The binder covered a mostly helical surface of large ribosomal subunit protein uL24 from Candida albicans, where hydrophobic side chains lay among charged ones, bordered by strands and loops. All structures here were computed, and every verdict on binding came from a prediction about the interface, not a measurement.

Target sequence: MAKISQDVSSSRSKARKAYFTASSVERRVLLSAPLSKELRQQYNVKSLPIRQNDEVLVVRGSKKGSEGKVNSVYRLKFAIQVDKLQKEKSNGASVPINIHPSKVVITKLHLDKDRKALIQRKGGKAE

Starting nanobody (VHH): QVQLVESGGGLVQAGGSLRLSCAASGFISDNSATGWYRQAPGKQRELVAAIRLNGVPGYADFVEGRFTISRGNAKNTVYLQMNSLSVEDTAVYYCATLQIGDDGDLYRYWGQGTQVTVSS

Here is the predicted structure of the unmutated complex.
Amino acid sequence: MAKISQDVSSSRSKARKAYFTASSVERRVLLSAPLSKELRQQYNVKSLPIRQNDEVLVVRGSKKGSEGKVNSVYRLKFAIQVDKLQKEKSNGASVPINIHPSKVVITKLHLDKDRKALIQRKGGKAE
Amino acid sequence: QVQLVESGGGLVQAGGSLRLSCAASGFISDNSATGWYRQAPGKQRELVAAIRLNGVPGYADFVEGRFTISRGNAKNTVYLQMNSLSVEDTAVYYCATLQIGDDGDLYRYWGQGTQVTVSS
Repeated sequence: MAKISQDVSSSRSKARKAYFTASSVERRVLLSAPLSKELRQQYNVKSLPIRQNDEVLVVRGSKKGSEGKVNSVYRLKFAIQVDKLQKEKSNGASVPINIHPSKVVITKLHLDKDRKALIQRKGGKAE
Repeated sequence: QVQLVESGGGLVQAGGSLRLSCAASGFISDNSATGWYRQAPGKQRELVAAIRLNGVPGYADFVEGRFTISRGNAKNTVYLQMNSLSVEDTAVYYCATLQIGDDGDLYRYWGQGTQVTVSS
């Protein structure tokens, strides 16, 4: 892997680099997930950026087959956390698992005014 | 270490079309996207379009409706169909892979670029 011409320290410079390295378009692409077959037929849209309160099915990875509501979307780390999907820390505490959007399919949409507008802009049917 | 080889650039009249292709080799993670950036003289390099391994595409606002990104049968090849080109689309187009590292940071890998020139 070639470095992106950086010559700064890893801890503080990574924070600044991450702050400047991802455009809104890049984030949108990396945080999008496909819709289920039923949703694609209903809304005539193939994919959307994942939102809090969407429901997803995990289709790849160790949690394949799990379903749940999206509790959090970590835009800076390109990951989501799904309700009741947790792992144990070495001290016994349970913490949420970070899941990348490439591993999920959206099975239910959380709809609000902004989401309906997005579906219409993509040429779909809101509702 | 990923290697990207793009082709398909050239000279085209305004209103015309071009199809860019990019063959990628080496390691490409499941949470990556492959696509194109462009850079016109004196301007910043900007994302044009990218497509995830699972086929989810994304486009910059300025290219909506005119360009289509797709993945070939071999999965390691990505195409950008560019229609309705204008002089403002003149730039060097770089194939690129966007990868999310274990640290959550975004890394970009670049091809050598292919010139697209749109004549009026």

Numbering is sequential along each chain, without an antibody scheme. In the starting model, the binder's framework met target V25, E26 and R28, CDR1 reached R60 and H100, CDR2 lay near V29 and P34, and CDR3 covered L30 and F78. Each variant was made from, and compared with, the best design so far, called the incumbent.

## Variant 1: position 56

With V56->I in CDR2, predicted binding stayed about level. Isoleucine rested on target P34 and S47 as valine had, so the extra carbon found no new partner. The pose shifted, trading some contacts elsewhere, and the edit was not kept.

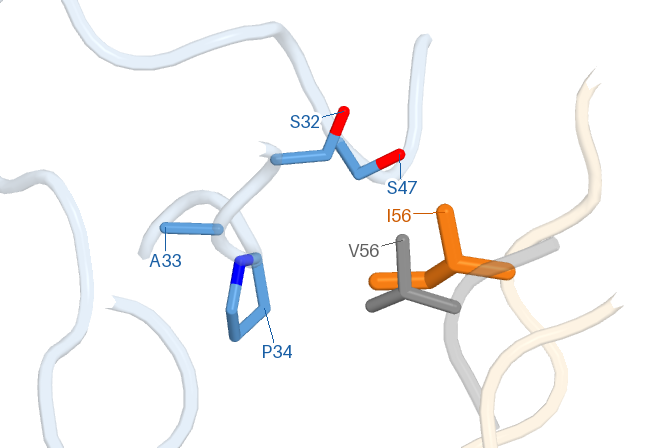
V56->I beside target S32, A33, P34 and S47, with the old side chain gray, the new one orange and target residues blue. Only one of the repeated predictions is pictured each time, with dashes for its possible hydrogen bonds; the description keeps to bonds found in a majority of the models.

## Variant 2: position 33

A33->L in CDR1 likely made a looser binder than the incumbent, according to the prediction. Alanine had only grazed target V29 and L30, whereas leucine pressed against both and E26. However, the binder moved, losing its salt bridge to target R60 and hydrogen bond to R28. The added bulk may have cost more than it gained, and it was dropped.

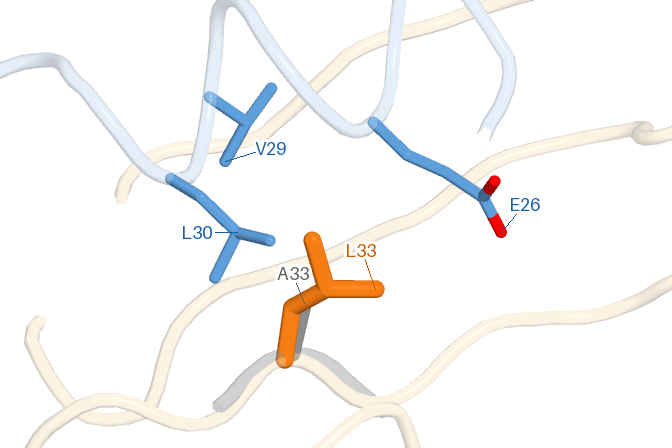
A33->L near target E26, V29 and L30, with the old binder laid onto the new pose.

## Variant 3: position 107

Y107->D in CDR3 was worth a look, because it hardly moved predicted binding. Tyrosine had leaned on target M1, while aspartate found no lasting partner. That contact was apparently dispensable, or offset by new hydrogen bonds from the CDR1 backbone to target H100 and S102. The incumbent stayed.

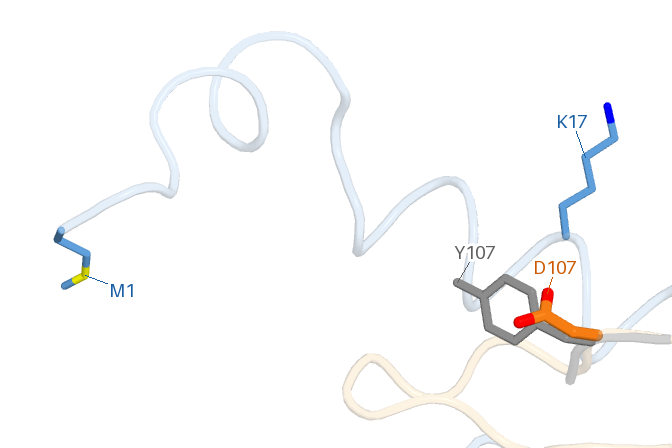
Y107->D with target M1 and K17.

## Variant 4: position 100

It seemed that I100->F in CDR3 left predicted affinity lower. The ring kept isoleucine's contacts with target L30 and F78 and added Y19 and H100, but the pose changed and binder D103 lost its backbone hydrogen bond to target K77. Touching more residues perhaps came at the price of a poorer fit. Isoleucine remained.

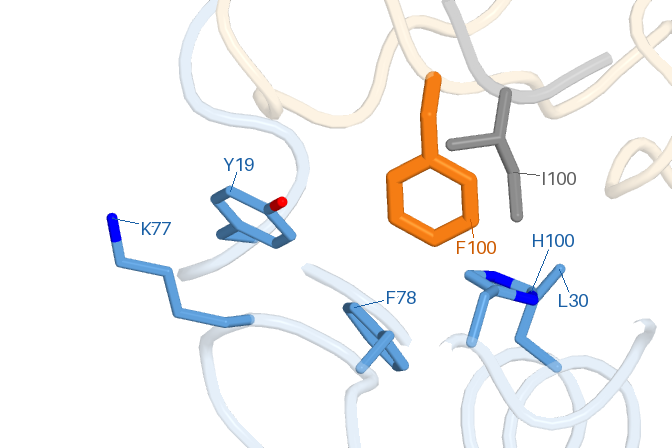
I100->F among target Y19, L30, K77, F78 and H100.

## Variant 5: positions 31, 105 and 106

With N31->Q in CDR1 and D105->E and L106->R in CDR3, predicted binding fell sharply. Binder N31 had rested on target H100, D105 had been marginal, and L106 had covered target E26, L30 and F78. The rejected variant could not be placed reliably. A charge on that largely hydrophobic patch was a plausible cause, though no edit was isolated.

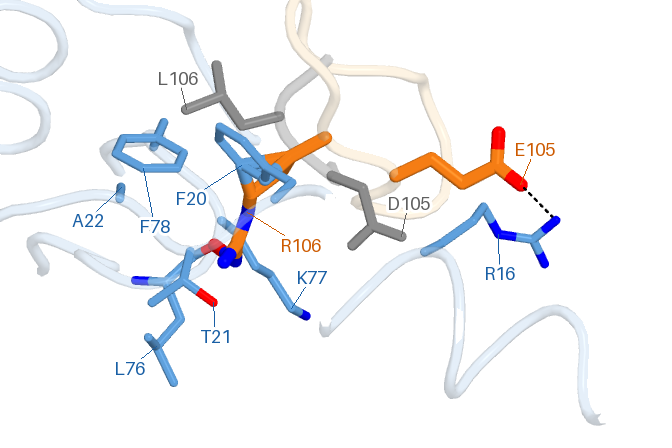
L106->R and D105->E with target residues including F20, T21, K77 and F78.

## Variant 6: positions 104, 106 and 108

G104->D, L106->N and R108->H, all in CDR3, were predicted to loosen binding relative to the incumbent. Position 104 stayed peripheral, while the other two turned to target F20 in a shifted pose. Leucine's hydrophobic contacts vanished, as did arginine's salt bridge to target E26 and hydrogen bond to the T21 backbone. Either loss could have mattered, and the set was discarded.

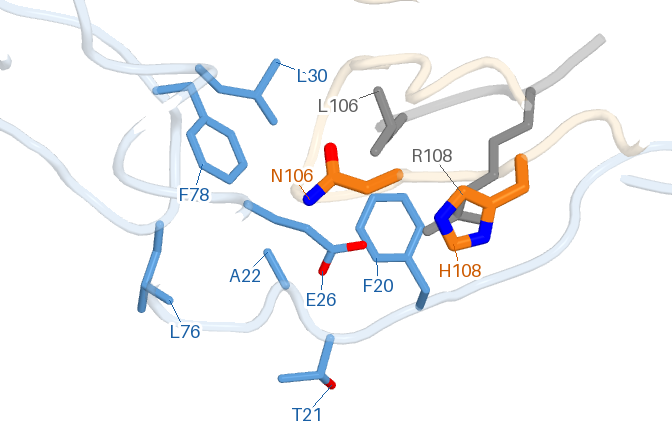
L106->N and R108->H with target residues including F20, E26, L30 and F78.

## Variant 7: position 33

A33->Y merited attention, because it severely impaired predicted binding. No trustworthy pose emerged, so the new contacts were unknown. Alanine had sat just within reach of target V29 and L30, suggesting too little room for a rigid aromatic ring. The incumbent stood.

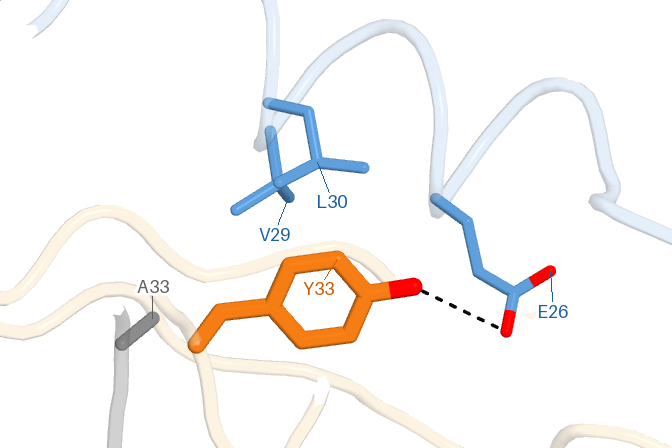
A33->Y with target E26, V29 and L30.

## Variant 8: position 109

Y109->S in CDR3 appeared to leave computed affinity where it was. Tyrosine had merely brushed target M1, and serine held no steady contact. The binder shifted, with gains near the target's N-terminus perhaps balancing losses at V29, L30 and R60. The edit was not retained.

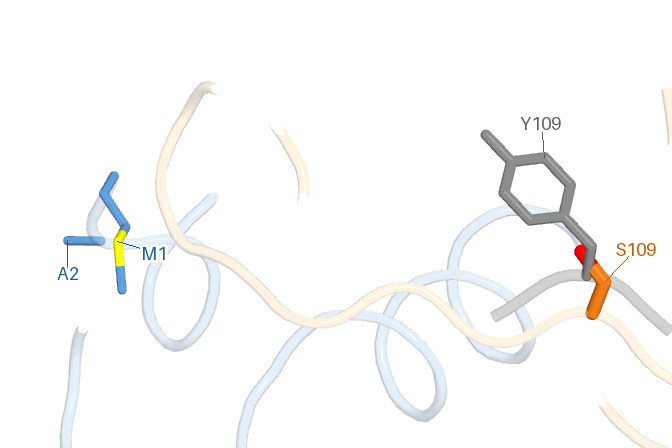
Y109->S with target M1 and A2.

## Variant 9: position 50

With A50->F in CDR2, expected binding dropped steeply. The alanine had lightly touched target V29, and the phenylalanine variant had no dependable placement. As with tyrosine at binder position 33, a ring probably crowded the target helix. Alanine stayed.

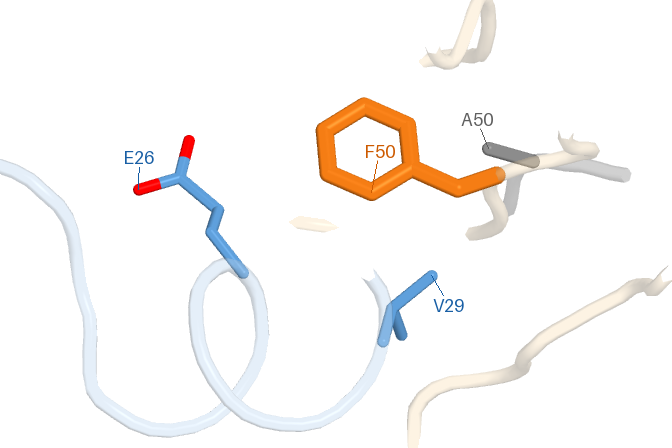
A50->F with target E26 and V29.

## Variant 10: position 100

I100->E likely made a far looser binder than the incumbent, as modelled, and was rejected. Isoleucine had lain against target L30 and F78, and no credible pose formed with glutamate. Burying a carboxylate there would presumably strip its water without offering a compensating charge.

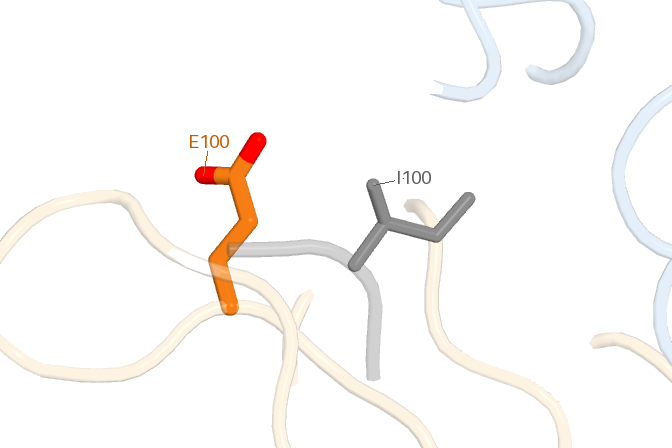
I100->E, with the old binder laid onto the new pose and no target residue near enough to draw.

## Variant 11: position 107

Y107->I deserved a look, because it left predicted binding essentially unchanged. In a shifted pose, isoleucine met target R16, where tyrosine had met M1. Together with the aspartate variant, this suggested a position tolerant of quite different chemistry. The starting design remained the incumbent.

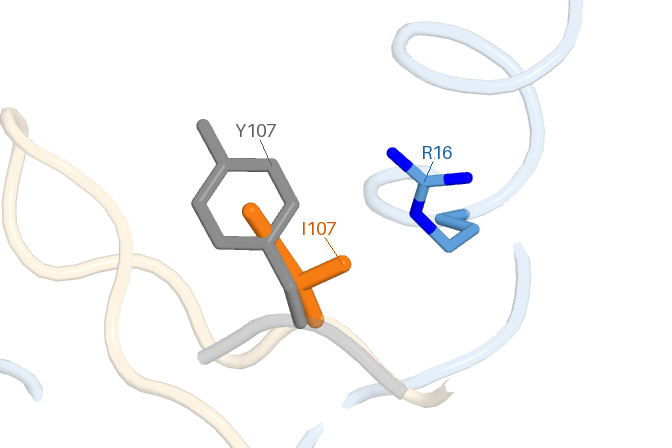
Y107->I beside target R16, with the old binder overlaid on the new pose.

## Variant 12: position 52

It seemed that R52->N in CDR2 left predicted affinity higher. Arginine had hydrogen-bonded to the target backbone at V29, L30 and S32, while asparagine kept only the bond and packing at V29. The binder resettled, bringing its A33 onto target L30 and gaining CDR1 hydrogen bonds to H100 and S102, although the R60 salt bridge was among the losses. The shorter side chain may have allowed a better seating. This variant became the incumbent.

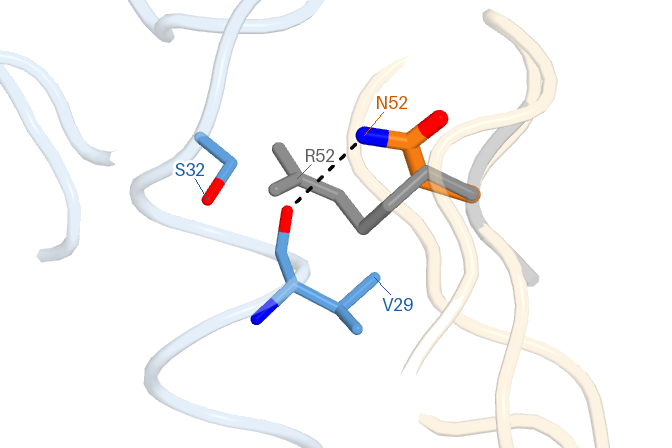
R52->N near target V29 and S32, with the old binder overlaid on the new pose.

## Variant 13: positions 33, 53 and 56

With A33->L, L53->Y and V56->I together, predicted binding went up. Binder L33 spread from target L30 to E26 and V29. In CDR2, Y53 lay against target R60, where leucine had had no stable partner, and I56 extended from target S47 to S32, A33 and P34. Binder D30 also regained its salt bridge with target R60.

All three edits were carried forward, and none could claim the credit. Earlier, A33->L alone had ranked worse and V56->I level, so their value may have depended on binder N52 or on the combination.

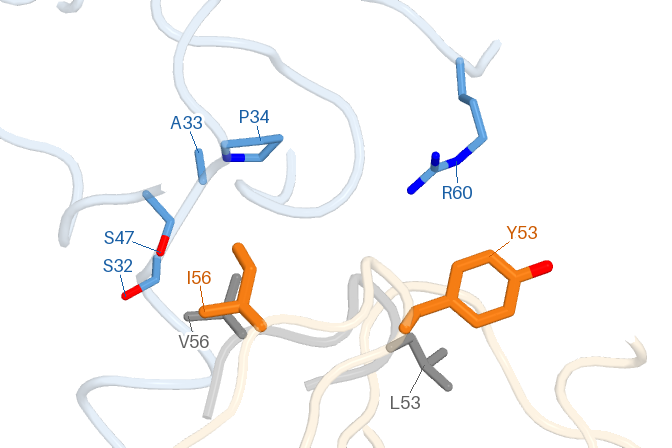
V56->I and L53->Y with target S32, A33, P34, S47 and R60.

## Variant 14: position 30

D30->Q in CDR1 was predicted to make the binder neither tighter nor looser than the incumbent. Glutamine replaced the salt bridge to target R60 with a hydrogen bond and packing, and the backbone bond to target S102 survived. A neutral polar partner apparently served about as well as a charged one. Aspartate was retained.

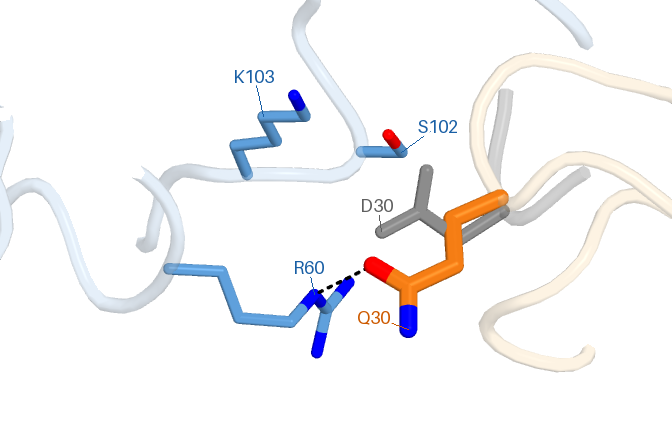
D30->Q with target R60, S102 and K103.

## Variant 15: position 100

I100->V was worth noting, because it slightly improved predicted binding. In the incumbent, isoleucine had touched target F78 and H100 but no longer L30. Valine sat against L30 and F78, giving up H100. Given the phenylalanine and glutamate results, the site seemed to suit a compact aliphatic group. The edit joined the incumbent.

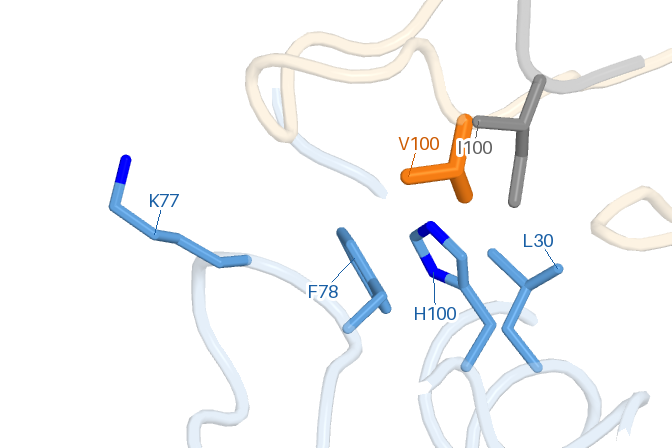
I100->V among target L30, K77, F78 and H100.

## Variant 16: positions 51, 106 and 108

I51->F in CDR2, with L106->F and R108->F in CDR3, appeared to lower computed affinity. Position 51 still only skimmed target V29. Binder F106 kept target F78 but exchanged A22 for K17 and F20, while F108 rested on target F20 and could not replace arginine's salt bridge to E26. Binder Y37 and L98 also lost their packing on E26. Disruption around that glutamate was a reasonable suspect, and none of the edits was kept.

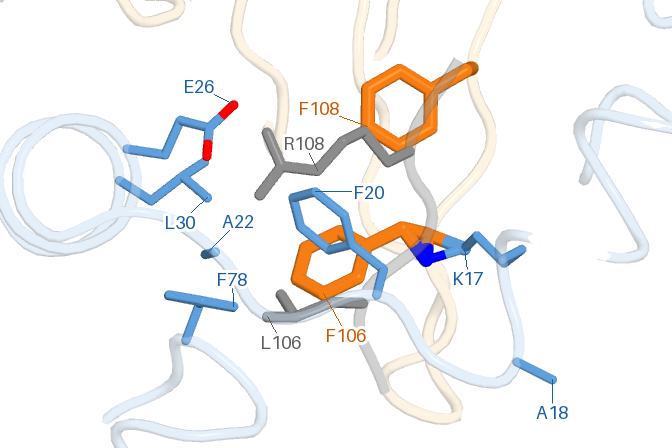
L106->F and R108->F with target residues including K17, F20, E26 and F78.

## Variant 17: positions 100, 104 and 108

With V100->Y, G104->Y and R108->W in CDR3, modelled binding went far down. Binder Y100 left target L30 and hydrogen-bonded to the backbone of K77 and F78, while Y104 found no regular partner. Binder W108 met target I4 and F20, forfeiting the E26 salt bridge. The large rings probably displaced the loop, though their separate effects were unresolved. The incumbent held.

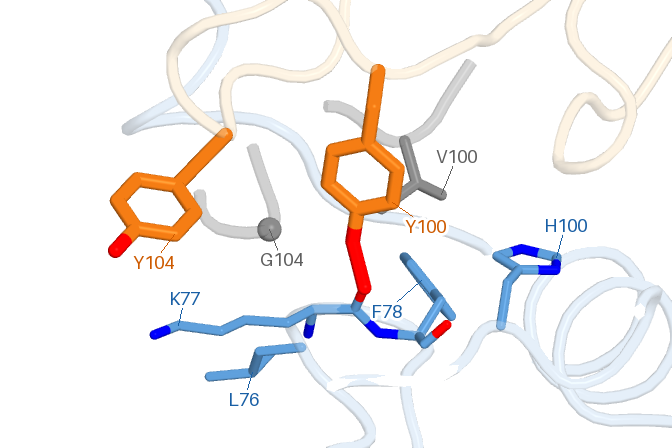
V100->Y and G104->Y near target L76, K77, F78 and H100, with the old binder laid onto the new pose.

## Variant 18: positions 29, 55 and 105

S29->P, G55->D and D105->S, one in each CDR, likely made a slightly tighter binder than the incumbent, by prediction. Positions 29 and 55 had no persistent target contact before or after. Binder S105 just reached target A15, and L106 moved from target A22 to A18. These contacts did not explain the small gain. All three edits were carried forward.

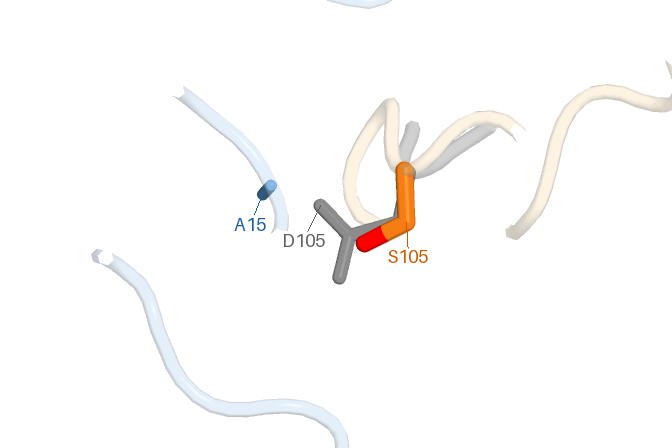
D105->S near target A15, with the old binder overlaid on the new pose.

## Variant 19: positions 53, 105 and 107

Y53->F, S105->G and Y107->K were worth a look, because together they scarcely moved predicted binding. Phenylalanine lay on target R60 as tyrosine had, suggesting that the hydroxyl was unnecessary. Binder position 105 traded a glancing contact with target A15 for one with A18, and 107 remained unengaged. The edits were not adopted.

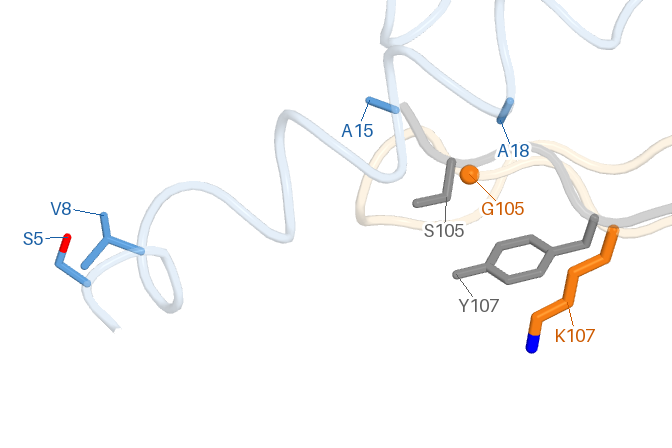
S105->G and Y107->K with target S5, V8, A15 and A18.

## The resulting design and the target's preferences

The best design overall was variant 18, predicted to bind far better than the start, with a confidently modelled interface. It carried S29->P, A33->L, R52->N, L53->Y, G55->D, V56->I, I100->V and D105->S.

Final sequence: QVQLVESGGGLVQAGGSLRLSCAASGFIPDNSLTGWYRQAPGKQRELVAAINYNDIPGYADFVEGRFTISRGNAKNTVYLQMNSLSVEDTAVYYCATLQVGDDGSLYRYWGQGTQVTVSS

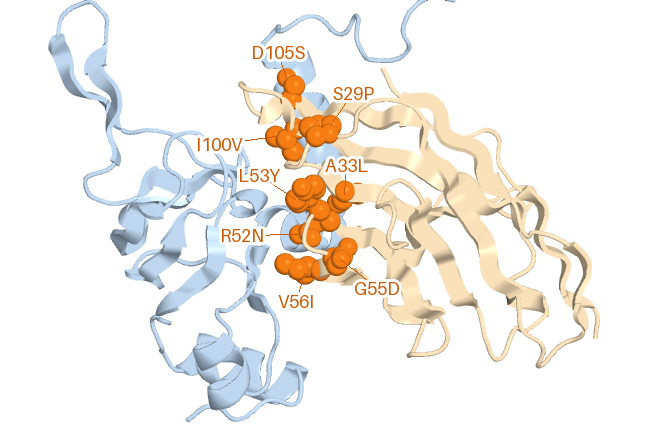
The whole final complex, with the target pale blue, the binder pale orange and side chains that differ from the start as orange spheres.

The predictions favored aliphatic side chains over target V29, L30 and F78: valine at binder position 100, leucine at 106 and, in the company of N52, Y53 and I56, leucine at 33. At binder position 52, a short asparagine bonding to the target backbone was preferred to arginine. Around this core, binder Y37, L47, L98 and R108 surrounded target E26, and I56 covered the strand surface at P34 and S47. Target R60 accepted aspartate or glutamine at binder position 30, tyrosine or phenylalanine at 53, and a hydrogen bond from N54.

The predictions disfavored the aromatic rings tried at binder positions 33, 50 and 100, and a negative charge at 100. Every variant replacing binder L106 or R108 also fared worse, though always alongside other edits. Positions 107 and 109 tolerated change, so the models favored varying that edge while preserving the compact hydrophobic core and the salt bridge to target E26.